# Tuning an antibody Fv against O58714

The target is O58714 (its UniProt accession), a protein of the LamB/YcsF family.

Target sequence: MRVDLNSDLGESFGRYKLGLDEEVMKYITSANVACGWHAGDPLVMRKTVRLAKENDVQVGAHPGYPDLMGFGRRYMKLTPEEARNYILYQVGALYAFAKAEGLELQHVKPHGALYNAMVKEEDLARAVIEGILDFDKDLILVTLSNSRVADIAEEMGLKVAHEVFADRAYNPDGTLVPRGRPGAVIEDKEEIAERVISMVKDGGIRAINGEWVDLKVDTICVHGDNPKAVEITSYIRKVLEEEGVKIVPMKEFI

Starting Fv: VH: EVQLLESGGGLVQPGGSLRLSCAASGFTFSDYAMSWVRQAPGKGLEWVSSISGRGGKTYYADSVKGRFTISRDNSKNTLYLQMNSLRAEDTAVYYCAKDLRYYPSGDFDYWGQGTTVTVSS VL: QAVLTQPASLSASPGASASLTCTLRSGINVGSYEIYWYQQKPGSPPQYLLRYKSDSDKQQGSGVPSRFSGSKDASANAGILLISGLQSEDEADYYCMIWHSYAWVFGGGTKLTVL

The site has a helical part, including E194, R195, I197, S198, K201, D202, Y235, V239, E242 and E243, and a strand part made of R206, G210, E211, W212 and D214. Binder residues carry HC or LC for heavy or light chain, while target residues have no prefix. Numbering is sequential along each chain. All structures and binding effects here are computed, with no experimental measurements behind them.

Each variant is built on the best design so far, the parent, and compared with it.

## Heavy-chain loops and the light-chain rim

In our computational screen, HC D31→W + HC P104→Q + LC E34→Y is predicted to weaken binding greatly. In the parent, HC D31 in CDR-H1 forms a salt bridge with K201, although it also lies near the like-charged E243. HC P104 in CDR-H3 grazes R206, and LC E34 in CDR-L1 grazes R206 and W212.

The variant cannot be placed reliably on the target. Tryptophan cannot make that salt bridge, and every replacement adds bulk, but the blame can't be assigned to any one mutation. The parent stays.

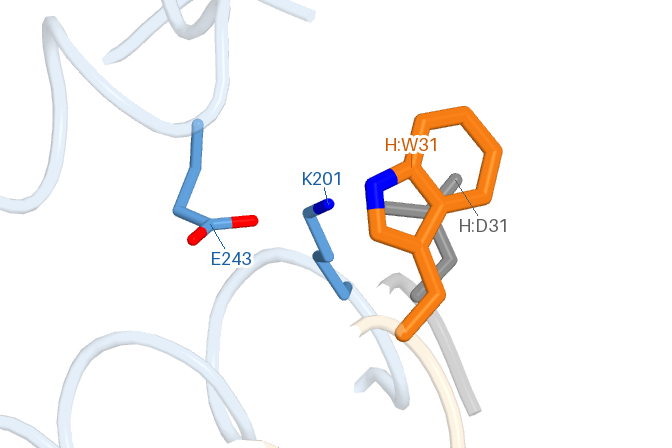
HC D31→W beside K201 and E243, with the old side chain gray, the new one orange and target residues blue. Throughout, dashed lines are the polar contacts of just the one model drawn; a bond that most other predictions lack is treated as absent in the text.

The predicted consequence of HC D107→Y + LC S32→T + LC S101→R is weakened binding. HC 107 in CDR-H3 and LC 101 in CDR-L3 make no lasting contact before or after. In CDR-L1, threonine adds a methyl group at LC 32 and brushes E211 just as serine does. The contacts don't explain the loss, and the variant is dropped.

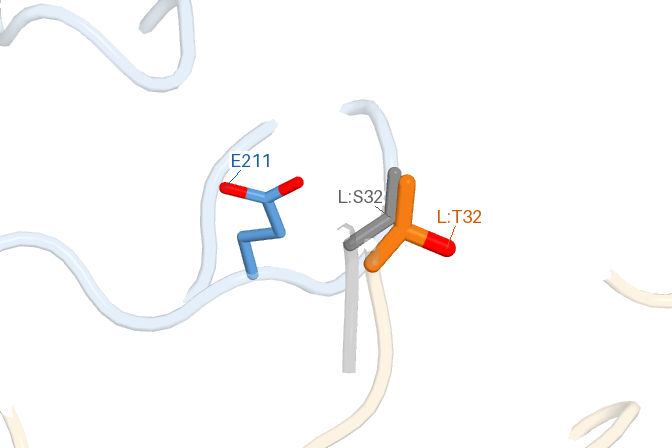
LC S32→T next to target E211.

The short version for HC R54→M + HC Y103→K + LC K53→R: binding is predicted to be far worse. HC R54 in CDR-H2 uses its whole side chain in the parent, lying against I197 and V239, hydrogen bonding to Y235 and pairing with E242. HC Y103 in CDR-H3 rests on S198 and R206, with a backbone hydrogen bond to D202. LC K53 in CDR-L2 pairs with E211.

No dependable binding mode emerges, so the parent stands. Plausibly, methionine keeps the greasy character of arginine's stem but lacks its polar tip, while lysine at HC 103 trades a flat ring for a positive charge near R206. Neither effect is isolated.

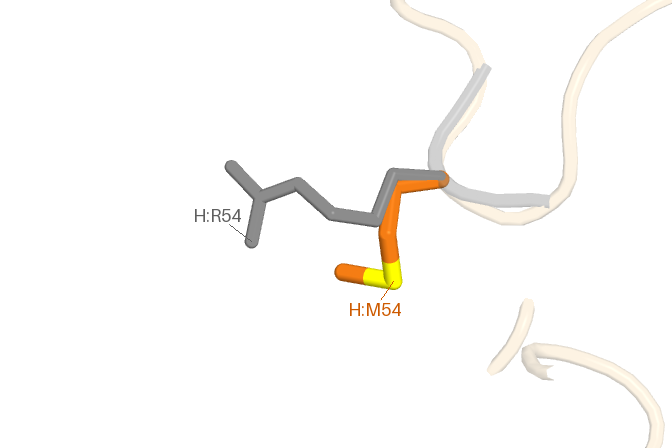
HC R54→M, with the old binder laid onto the new pose and no target residue near enough to draw.

The model says HC D107→Y + LC S32→T + LC D57→R leaves the interface about as strong as before. LC D57 in CDR-L2 sits near another acid, D214. Arginine turns that into a salt bridge and hydrogen bonds to the W212 backbone, while the other mutated positions gain nothing.

Elsewhere, HC R101 pairs with D214, HC S105 meets W212 and LC Y33 gains a backbone hydrogen bond with E211. However, HC Y102 loses its packing against S198, as does HC Y103 against R206. These gains and losses may cancel, and the variant is not kept.

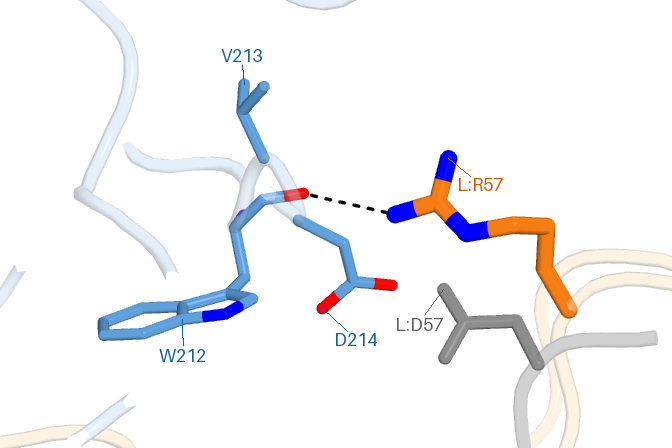
LC D57→R with target W212, V213 and D214.

## In and around the CDR3 loops

Introducing HC S35→H + HC D107→W + LC S32→T is expected to raise binding to the target. Neither HC 35 in CDR-H1 nor HC 107 holds a steady contact in either design, LC T32 still only skims E211, and HC Y103 loses its packing against R206. Direct contacts therefore don't account for the gain. The larger heavy-chain residues might support the loops from behind, but that is conjecture. All three mutations enter the new parent.

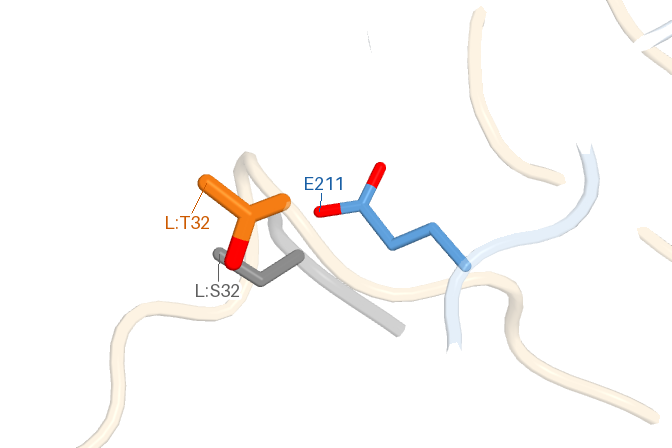
LC S32→T beside target E211.

In the HC Y103→H variant, the modelled interaction with the target is roughly preserved. The smaller ring gives up packing against S198, but the backbone hydrogen bond to D202 survives. LC E34 gains a salt bridge with R206 and a hydrogen bond to the W212 backbone. Against that, LC W99 comes off R206, and HC R101 now lies near that like charge. It looks like an even trade, and the parent keeps tyrosine.

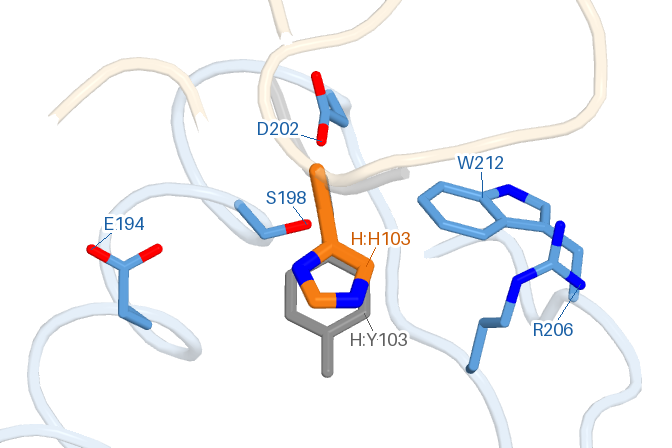
HC Y103→H among target E194, S198, D202, R206 and W212.

Our screen predicts that LC Y102→D strengthens binding. This CDR-L3 tyrosine only grazes I208, and the aspartate has no persistent partner. HC R54 also stops packing against E243. A lone mutation earns the credit, although the contacts offer no clear mechanism. Shedding a bulky, little-used ring may matter more than adding a charge. This variant becomes the parent.

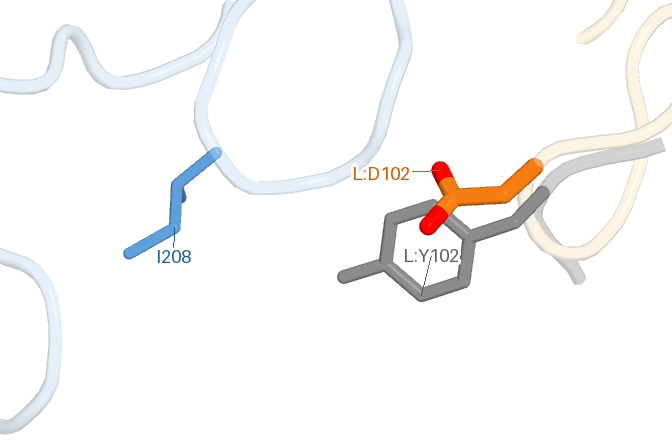
LC Y102→D near target I208.

The computed consequence of HC W107→Y + LC T32→N is essentially preserved binding. HC 107 remains without a steady partner, asparagine skims E211 as threonine does, and LC E34 picks up a hydrogen bond to the W212 backbone. These positions seem to tolerate an aromatic swap and a small polar swap together. The parent is unchanged.

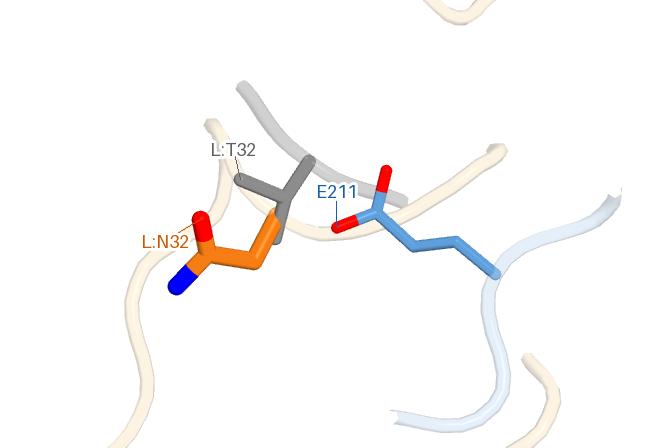
LC T32→N beside target E211.

## Loops facing the helices

The short version for HC R101→K + HC Y102→H + HC Y103→N + LC K53→L: much worse predicted binding. These mutations rewrite the middle of the interface. In the parent, HC R101 lies against D202 and W212. HC Y102 hydrogen bonds to E194 and nestles among E194, I197, S198 and K201, while HC Y103 covers S198 and R206. Both tyrosines have backbone hydrogen bonds to D202.

The variant finds no trustworthy pose and is discarded. The smaller CDR-H3 side chains probably fill this surface poorly, and leucine cannot replace the salt bridge from LC K53 to E211. Their separate costs are unknown.

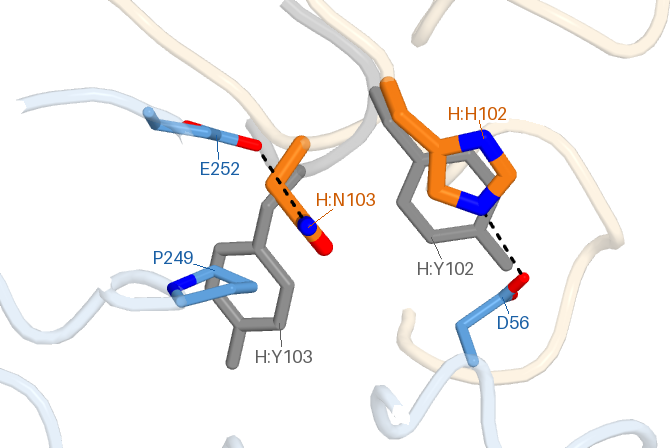
HC Y102→H + HC Y103→N, with the old binder laid onto the new pose and target D56, P249 and E252 drawn.

The model says HC Y103→W + HC W107→Y + LC S101→D + LC D102→S strengthens the interface slightly. Tryptophan at HC 103 keeps the S198 contact and the backbone bond to D202. It leaves R206 and spreads onto E194, R195 and W212, while HC R54 regains packing against E243.

The other mutated positions have no stable contacts before or after. A broad indole spanning helix and strand is thus an appealing explanation, though it isn't tested alone. All four mutations carry forward.

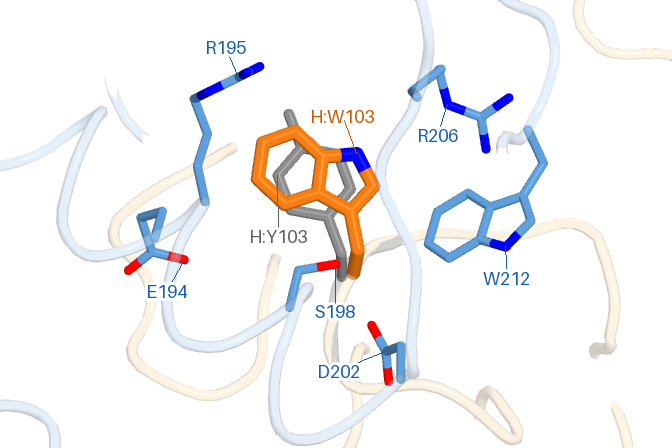
HC Y103→W with target E194, R195, S198, D202, R206 and W212.

Introducing HC S50→A + HC S52→T + HC W103→Y is expected to lower binding. In CDR-H2, HC 50 has no steady contact either way, and threonine at HC 52 retains serine's hydrogen bond to E194. Tyrosine at HC 103 keeps E194, S198 and D202 but no longer reaches R195 or W212. Meanwhile, LC W104 replaces LC W99 against R206. The smaller ring may contribute to the loss, but so may the CDR-H2 mutations. The parent stays.

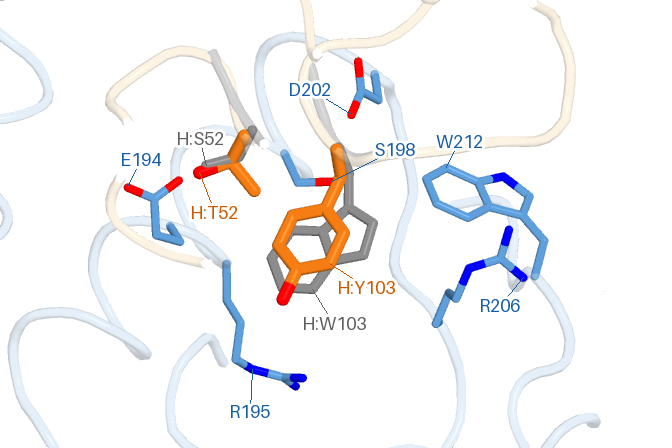
HC W103→Y + HC S52→T with target E194, R195, S198, D202, R206 and W212.

In the HC Y59→W + HC W103→Y variant, the computed interaction is weakened. Neither ring at HC 59 in CDR-H2 engages the target steadily, and tyrosine at HC 103 retains only S198 and the backbone bond to D202. HC R54 trades its E242 salt bridge and E243 packing for salt bridges with E190 and E194, and HC D31 is no longer near E243. Reduced packing or the rearranged arginine could be responsible. Neither mutation is kept.

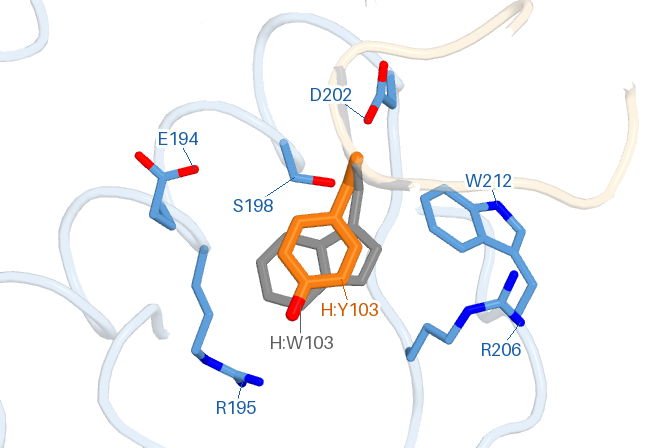
HC W103→Y among target E194, R195, S198, D202, R206 and W212.

In our screen, HC D31→R is predicted to weaken binding. Reversing the charge removes the mismatch with E243, but it turns the K201 salt bridge into a meeting of positive charges. HC Y102 loses packing against K201, HC R54 loses it against E243, and HC R101 ends up near R206. A new salt bridge from HC K57 to E191 apparently doesn't compensate. K201 seems to be the neighbour that matters more, and aspartate stays.

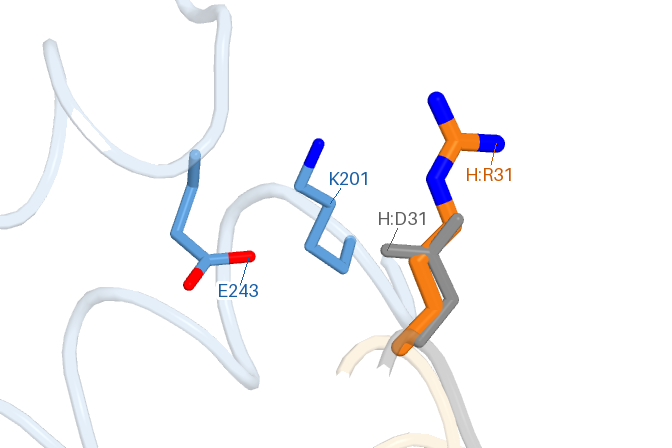
HC D31→R with target K201 and E243.

The predicted consequence of HC W103→Y + LC S102→N + LC A103→S is about the same binding. Tyrosine gives up E194, R195 and W212, and the mutated CDR-L3 positions still have no regular partners. HC Y102 also loses packing against S198.

In return, HC K57 settles against E194, and LC E34 bonds with R206 and the W212 backbone. Those gains may offset the smaller ring, so tryptophan does not look essential. The parent is retained.

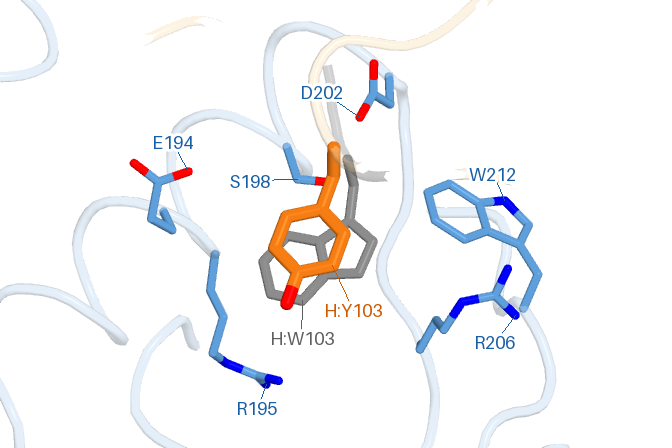
HC W103→Y beside target E194, R195, S198, D202, R206 and W212.

## The interface as a whole

The best design carries HC S35→H + HC Y103→W + HC D107→Y + LC S32→T + LC S101→D + LC Y102→S, and its predicted binding is far better than that of the starting Fv.

Final Fv: VH: EVQLLESGGGLVQPGGSLRLSCAASGFTFSDYAMHWVRQAPGKGLEWVSSISGRGGKTYYADSVKGRFTISRDNSKNTLYLQMNSLRAEDTAVYYCAKDLRYWPSGYFDYWGQGTTVTVSS VL: QAVLTQPASLSASPGASASLTCTLRSGINVGTYEIYWYQQKPGSPPQYLLRYKSDSDKQQGSGVPSRFSGSKDASANAGILLISGLQSEDEADYYCMIWHDSAWVFGGGTKLTVL

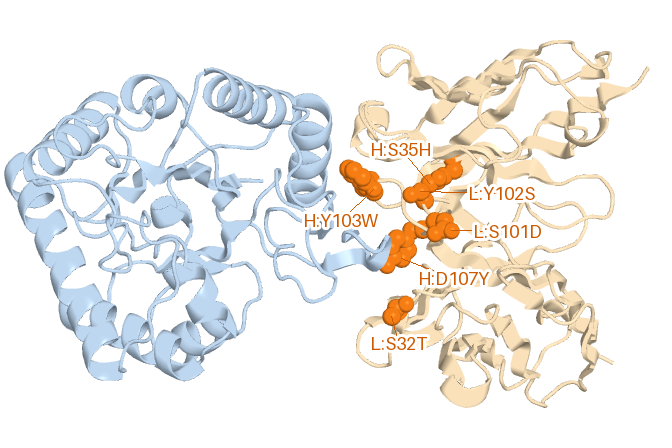
The final complex, with the target pale blue, the binder pale orange and side chains that differ from the start as orange spheres.

The predictions favor an aromatic CDR-H3 centre surrounded by matched charges. That means tyrosine at HC 102 and a ring at HC 103, with a tentative edge for tryptophan, both with backbone bonds to D202. Around them, the best model keeps an acid at HC 31 for K201, a small hydroxyl at HC 52 for E194, and arginine at HC 54 for I197, V239, E242 and E243. On the strand side, HC R101 rests on W212, LC K53 pairs with E211, and LC W99 covers R206 and G210.

Positions with little direct contact also deserve attention, since a smaller polar residue is favored over tyrosine at LC 102. The predictions argue against a positive charge at HC 31 and against stripping central rings and salt bridges together. They also suggest that an added salt bridge, like the one to D214, may bring no net gain when packing slips elsewhere.